The target was the usher protein of Haemophilus influenzae, possibly a single domain of it: MIDFETKRNRLVLFNLTRTNGELLPMASEAYDEQGQFVGYVVQNGVLFAGGLQQPKGTIKVSWGNGEQNQCHFDYSVNLDNATQMQQYEKVCQ

The starting binder was a nanobody of 122 residues: EVQLVESGGGLVQPGGSLTLSCAASGFTFDDTPLAWYRQAPGKKRELVAIIIFYDITGYMDSVKGRFTISRDNAKNSVYLQMNSLRAEDTAVYYCARLVGRRGGGGPRHHSWGQGTLVTVSS

Co-folded model of the target and the binder:
């Protein structure tokens, strides 16, 4: 069961690019350091992360099998801001 | 007991329009991530459009601007409006529920419907 529909104040957007500058594929899946599913890349490389449980950490993004079909990035966000959707630019490597 | 039933496929000329429907049951529909996939003969099944919480939508590049995904929570239904159809849109279209497991590995299984055939031909 995906639990990313819980609270609006936990939605964070990450505008992701790969190290080669390309956008991540639509429906790429994102996981936290515990392996918990936290969101999807939806459009234009934007990860909609609705399942973050920690204000900082590393997110792994995957679109297939094997290490060539995944990347990661570090983040630090404010999960206490209930009134505003946060958006960050990240390179996923 | 999860059920997804696609309908609305058919034969249409290039430039025409179709609306696909997917009636869903057996799960909590609201805010569940849903998608349309398609599979042309001899090709891999590919993601066409996705809708997630807050009705946030995404589209594969070749259909952007021509196709629109939407949902009606009161009817437990998701739709794909297809305009300006081209021969390369010919495929069996599948409605899918995207699911995962909390606590490991992410989504493990998609639930699929039986598919509805769209043929775009002169």
């Amino acid at each position: 069961m995906i639990d990313f529909e819980t609270k609006r104040n936990r939605l964070v957007l990450f505008n992701l690019t790969r190290t080669n500058g390309e956008l991540l594929p639509m429906a790429s899946e994102a996981y936290d350091e515990q392996g918990q599913f936290v969101g999807y890349v939806v459009q234009n490389g934007v990860l909609f992360a609705g399942g973050l449980q920690q204000p900082k950490g590393t997110i792994k993004v995957s679109w297939g099998n094997g290490e060539q079909n995944q990347c990661h990035f570090d983040y630090s966000v404010n999960l206490d801001n209930a009134t505003q959707m946060q958006q960050y630019e990240k390179v996923c490597q | 007991e999860v059920q997804l039933v696609e309908s609305g496929g058919g034969l249409v000329q290039p430039g025409g329009s179709l609306t696909l429907s997917c009636a869903a049951s057996g799960f909590t529909f609201d805010d569940t991530p849903l998608a349309w996939y398609r599979q042309a003969p001899g090709k891999k099944r590919e993601l066409v459009a996705i809708i997630i919480f807050y009705d946030i939508t995404g589209y594969m590049d070749s259909v952007k601007g021509r196709f629109t995904i939407s949902r009606d929570n009161a009817k437990n239904s998701v739709y794909l409006q297809m305009n300006s159809l081209r021969a390369e849109d010919t495929a069996v279209y599948y409605c899918a529920r995207l699911v995962g497991r909390r606590g490991g590995g992410g989504p493990r299984h998609h639930s699929w419907g039986q598919g509805t055939l769209v043929t775009v031909s002169s």

Residues are numbered sequentially along each chain, not by an antibody scheme. Every structure here was computed, and every effect on binding was a call from a prediction model's assessment of the interface, not a measurement.

The site centred on the target's strand residues Tyr40, Val42 and Phe48, along with its loop residues Leu11 and Met26. The binder began by relying mostly on CDR2. Its Ile52 and Ile56 lay on the strands, Phe53 and Tyr54 met target Leu11, and Tyr59 made a backbone hydrogen bond to target Gln43. Binder Ile50 and framework Leu47 rested against target Met26, while Pro33 of CDR1 and Leu98 of CDR3 touched target Tyr40.

The first variant, I50G in CDR2, was predicted to bind far worse than the start. Glycine has no side chain to replace the isoleucine on target Met26, and the binder could no longer be placed with confidence. This suggested that the hydrophobic contact helped to seat it.

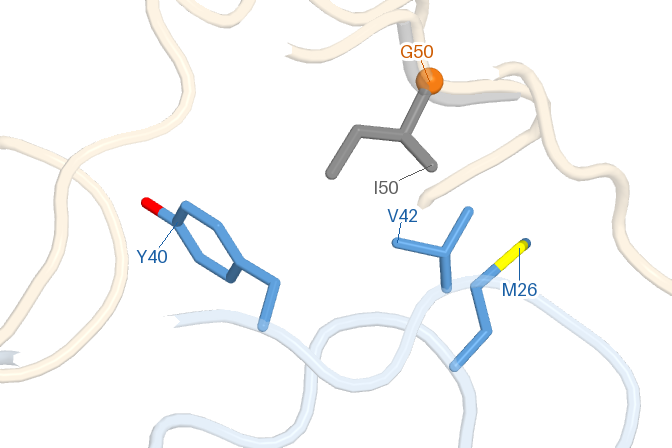
I50G laid onto the earlier pose, with the old side chain in gray, the new residue in orange, and target Met26, Tyr40 and Val42 in blue. Here and below, any dashes link polar atoms that lie close in one sampled model; the discussion ignores those that don't recur across predictions.

T57W, also in CDR2, was predicted to bind worse. Threonine had only grazed target Val42 and Gln43, and with tryptophan no reliable pose emerged. The large ring may have lacked room, although no contacts were available to confirm this.

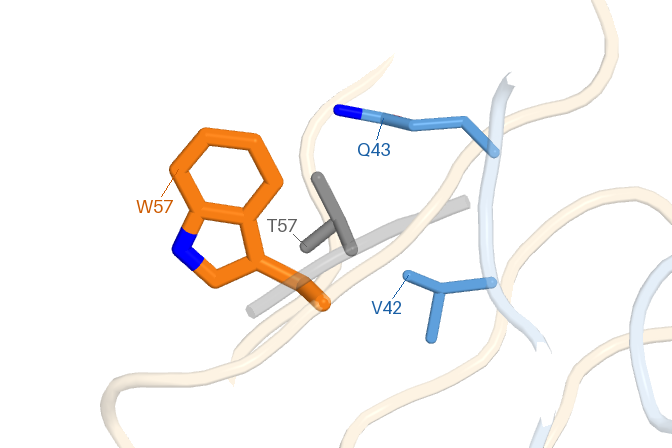
T57W beside target Val42 and Gln43.

With G104F in CDR3, the nanobody was predicted to bind better, and this variant became the current lead. Glycine had made no lasting contact, whereas phenylalanine lay across target Tyr31, Lys60, Val61, Ser62 and Gln70. Either the added packing on these strands or the replacement of a very flexible residue could have helped.

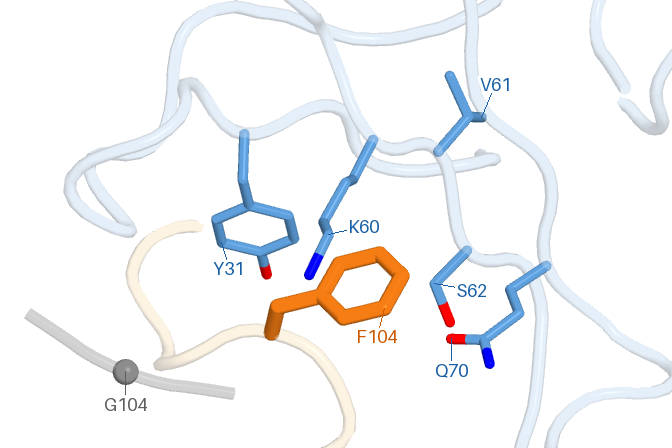
G104F with target Tyr31, Lys60, Val61, Ser62 and Gln70, the old binder laid onto the new pose.

The CDR2 mutations Y54F and Y59T together gave better predicted binding, and both were carried forward. Phe54 gave up the tyrosine's hydrogen bond to the backbone of target Arg8 but still lay against Arg8 and Leu11. Thr59 kept the backbone hydrogen bond to target Gln43, and the binder's framework Met60 now reached target Met26. That extra hydrophobic contact may have mattered, but neither mutation could be credited alone.

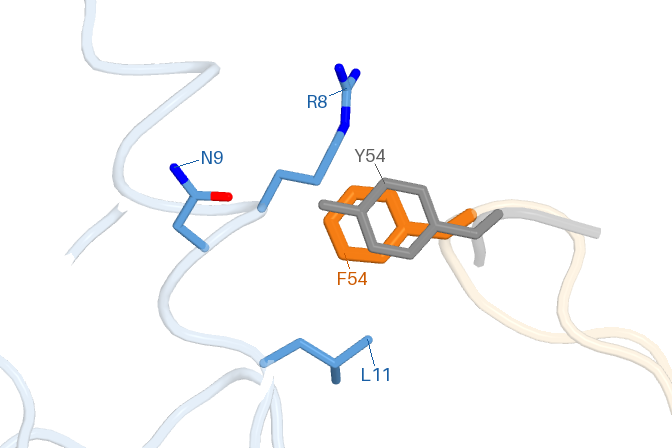
Y54F beside target Arg8, Asn9 and Leu11.

A variant combining G58Q in CDR2 with F104V in CDR3 was predicted to bind far worse than the current lead. Gly58 had lightly touched target Met26, Val42 and Gln43, so glutamine may have crowded that spot, while valine removed the ring lying on target Tyr31 and its neighbours. No dependable pose remained, and the two effects could not be separated.

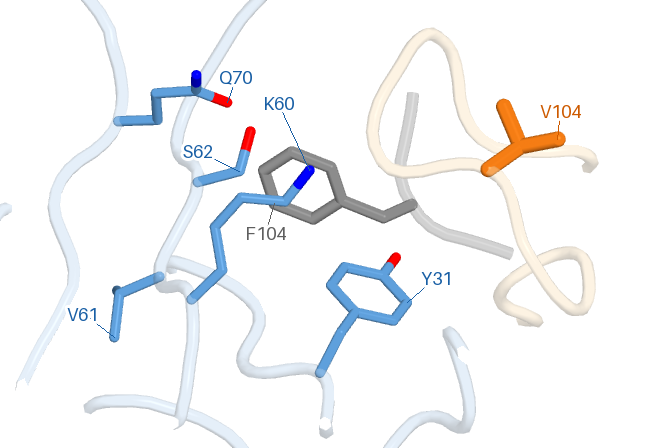
F104V with target Tyr31, Lys60, Val61, Ser62 and Gln70.

F104W left predicted binding about the same, so phenylalanine stayed. Tryptophan covered target Tyr31, Lys60, Ser62 and Gln70, as Phe104 did in the current lead, and also reached Val61. The patch seemed to accept a larger ring without rewarding it.

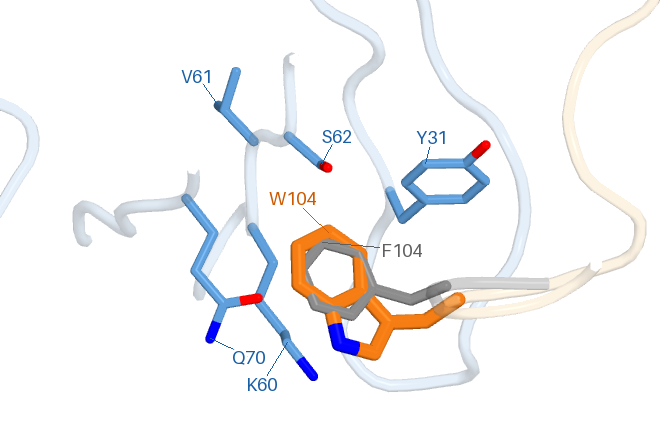
F104W with target Tyr31, Lys60, Val61, Ser62 and Gln70.

The CDR3 variant G100P was predicted to bind better and became the current lead. Glycine had skimmed target Glu29, Tyr31 and Tyr40, whereas proline settled against Phe37 in a target loop. Proline packs well on aromatic rings and also restricts the backbone, so it may have both added contact and steadied this glycine-rich binder loop.

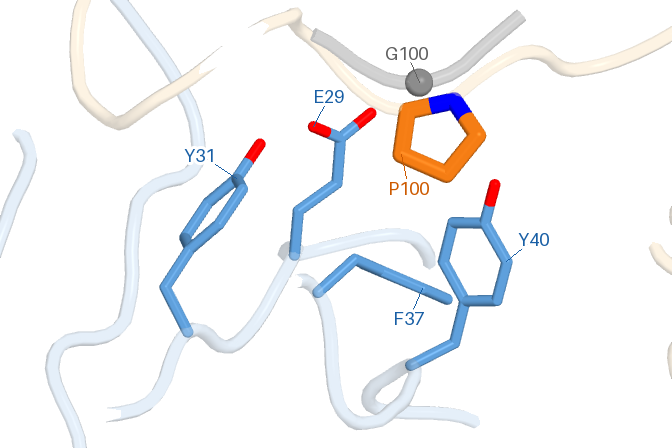
G100P among target Glu29, Tyr31, Phe37 and Tyr40.

For I50N, the prediction was far worse binding. Isoleucine had packed against target Met26 and Ala27, but asparagine made only glancing contact with them and with Val41 and Val42. Binder Met60 also lost its hold on Met26. Asparagine is fairly close to isoleucine in size, so its polar amide was probably a poor match for this nonpolar surface.

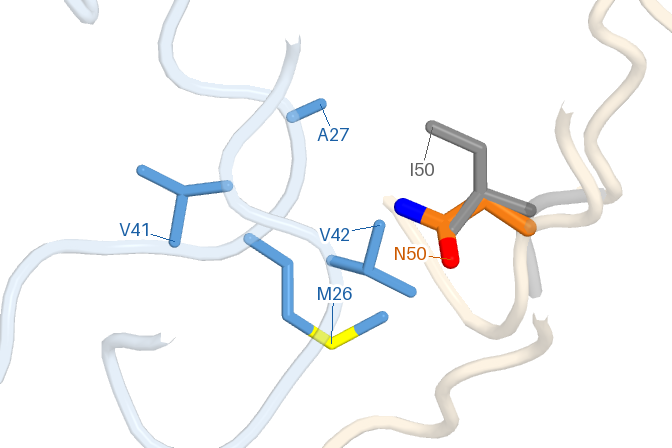
I50N near target Met26, Ala27, Val41 and Val42.

Pairing I50F with the CDR3 mutation R101Q gave a variant predicted to bind worse. Phe50 kept target Met26 and Ala27 and added Tyr40 and Val42, yet binder Met60 again left Met26. Arg101 had leaned on target Tyr31 and made backbone hydrogen bonds to Glu29 and Tyr31, of which glutamine retained only the bond to Tyr31. Either mutation could have been responsible, and the wider reach of Phe50 did not rescue the pair.

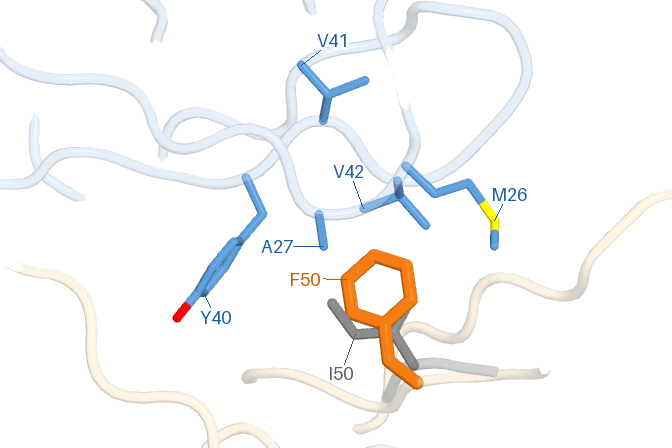
I50F with target Met26, Ala27, Tyr40, Val41 and Val42.

I56L in CDR2 was predicted to bind worse. Isoleucine had bridged target Val42 and Phe48, whereas leucine held only Phe48, and the contact between binder Met60 and target Met26 disappeared. The two side chains differ only in branching, which pointed to shape as the likely cause.

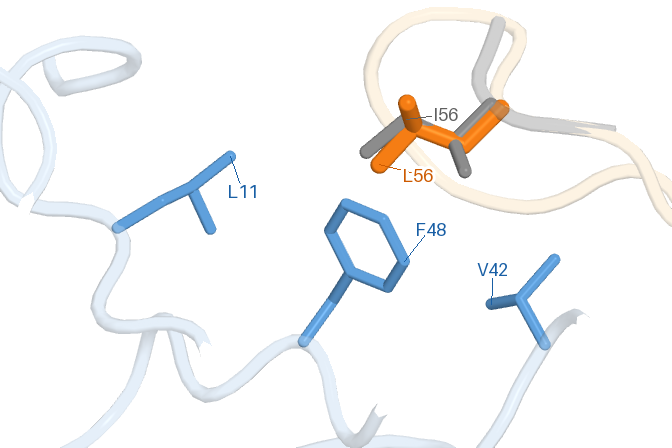
I56L near target Leu11, Val42 and Phe48.

In CDR1, P33R made predicted binding worse. Arginine lay on target Tyr40 just as proline had, so the contacts did not explain the result. Loss of proline's backbone rigidity was one possibility.

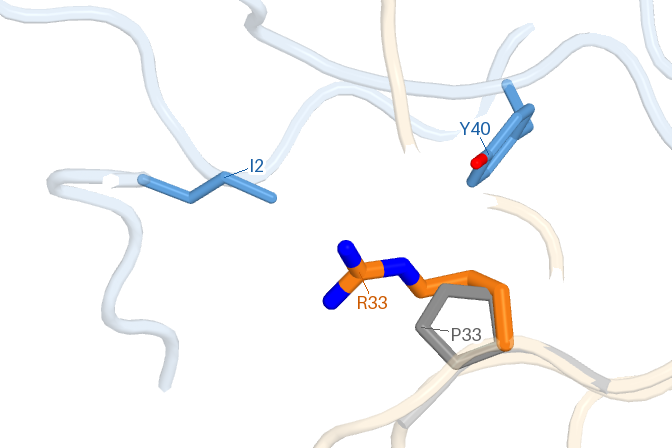
P33R with target Ile2 and Tyr40.

I56Y was predicted to bind about as well as the current lead and was not kept. Tyrosine lost target Val42, retained Phe48 and extended to Arg8, Leu11 and Met85. Binder Ile52 also picked up target Phe48, and binder Phe54 met target Phe4. These gains may have offset the loss of Val42 in a way that leucine could not.

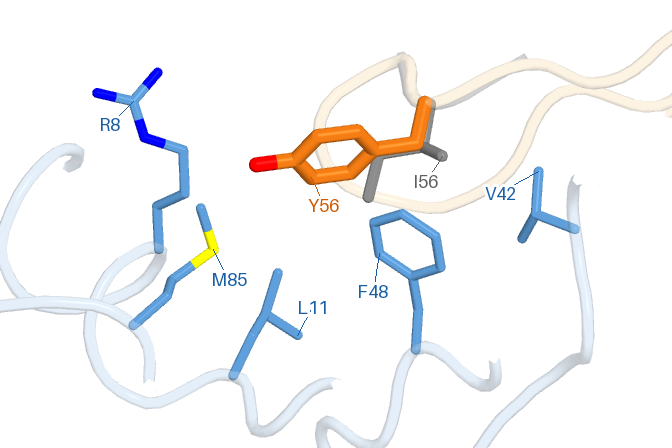
I56Y among target Arg8, Leu11, Val42, Phe48 and Met85.

After F104N, predicted binding was essentially unchanged, and Phe104 remained. Asparagine made no stable contact with the patch around target Tyr31, although binder Phe54 gained target Phe4. This weakened the packing explanation for G104F. With phenylalanine, tryptophan and asparagine all comparable, the earlier benefit may have come largely from replacing glycine.

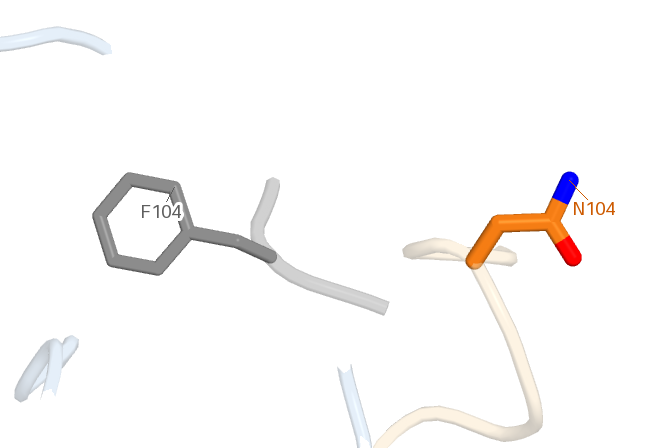
F104N, the old binder laid onto the new pose, with no target residue close enough to draw.

The variant carrying F53E in CDR2 and P100W in CDR3 was predicted to bind far worse, and its placement on the target was uncertain. Glutamate put a charge where Phe53 had covered the hydrophobic target residues Leu11 and Phe48. Tryptophan replaced the compact proline on target Phe37 with a much bulkier group. Either could have disrupted the interface.

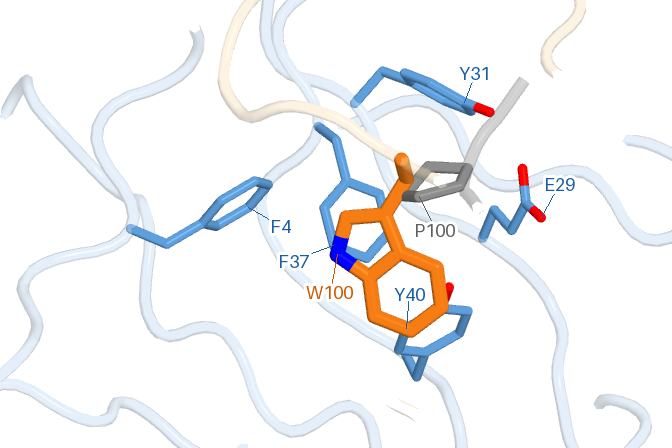
P100W laid onto the earlier pose, with target Phe4, Glu29, Tyr31, Phe37 and Tyr40.

L98E in CDR3 led to worse predicted binding. Leucine by now only brushed target Tyr40, as did glutamate, so the direct contacts explained little. Binder Phe104 gained target Val61 while binder Met60 lost target Met26, hinting that the charged side chain altered how the nanobody sat.

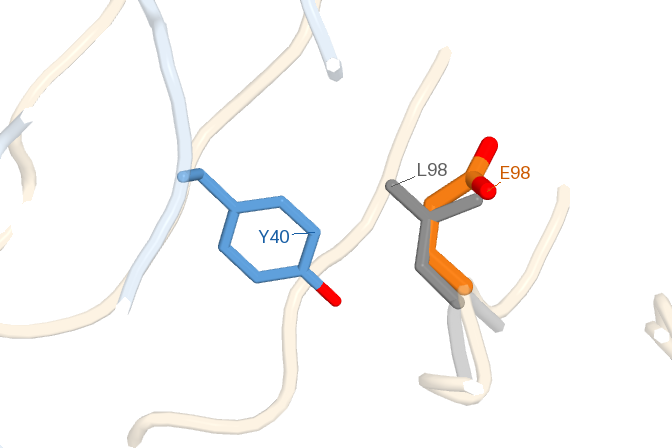
L98E beside target Tyr40.

With G58E, the nanobody was predicted to bind far worse. Where glycine had scarcely made contact, glutamate pressed on target Met26 and Val42 and hydrogen bonded to the backbone of Gln43 and Asn44. However, binder Ile52 and Ile56 both lost target Val42, and the backbone hydrogen bond to Gln43 passed from binder Thr59 to Thr57. The new side chain apparently won its contacts by displacing its neighbours in CDR2.

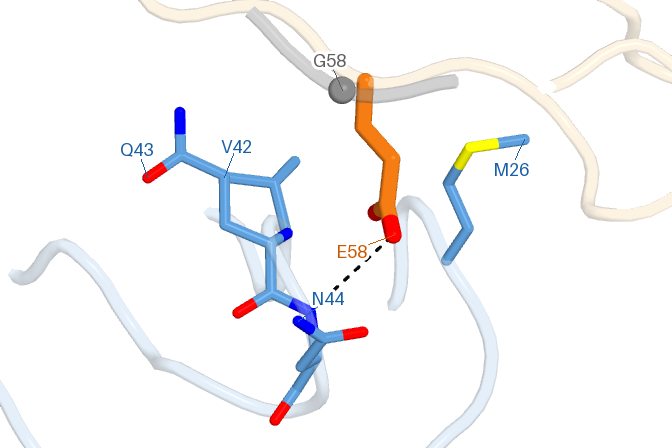
G58E with target Met26, Val42, Gln43 and Asn44.

I50W together with V99K in CDR3 was predicted to bind far worse. Trp50 stayed on target Met26 but exchanged Ala27 for Val42, and Lys99 lost the valine's faint contact with target Glu29 and Tyr40. An oversized ring at position 50 was a plausible cause, though the lysine could not be excluded.

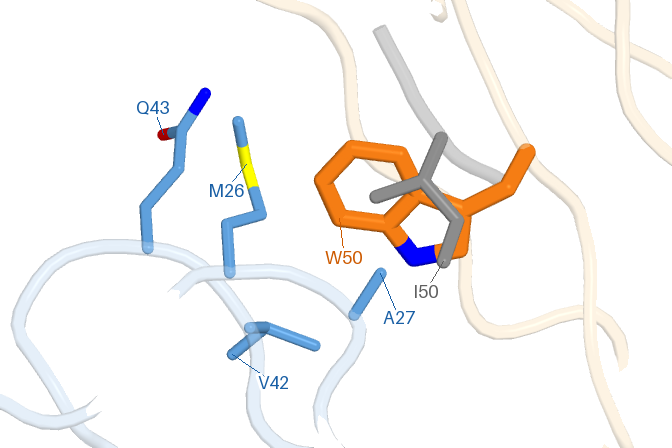
I50W near target Met26, Ala27, Val42 and Gln43.

The best design overall carried Y54F, Y59T, G100P and G104F, and was predicted to bind far better than the start: EVQLVESGGGLVQPGGSLTLSCAASGFTFDDTPLAWYRQAPGKKRELVAIIIFFDITGTMDSVKGRFTISRDNAKNSVYLQMNSLRAEDTAVYYCARLVPRRGFGGPRHHSWGQGTLVTVSS

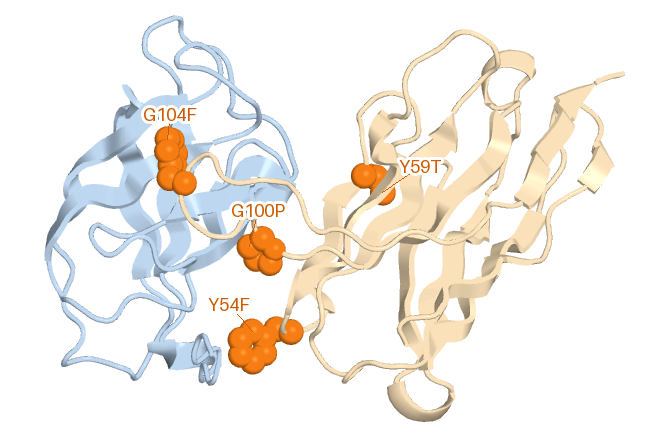
The final complex, with the target in pale blue, the binder in pale orange, and the side chains changed by Y54F, Y59T, G100P and G104F as orange spheres.

Against this target, the predictions favored a closely fitted, hydrophobic CDR2. Binder Ile50 covered target Met26 and Ala27, with framework Leu47 and Met60 joining it on Met26. The branched Ile52 and Ile56 shared the target's strand surface of Tyr40, Val42 and Phe48, although tyrosine was tolerated at 56. Aromatic rings at binder positions 53 and 54 met target Leu11, and Thr59 supplied a backbone hydrogen bond to target Gln43.

Outside CDR2, the predictions favored binder prolines at 33 and 100, against target Tyr40 and Phe37 respectively, with Arg101 retained at target Glu29 and Tyr31. Position 104 did better with phenylalanine than glycine but did not require a ring. The predictions argued against glycine or asparagine at 50, leucine at 56, tryptophan at 57, and the charged replacements tried at 33, 58 and 98. Large rings at 50 or 100 and a charge at 53 were suspect too, though tested only in pairs. Position 58 appeared best left as glycine, which let its neighbours lie close against the target.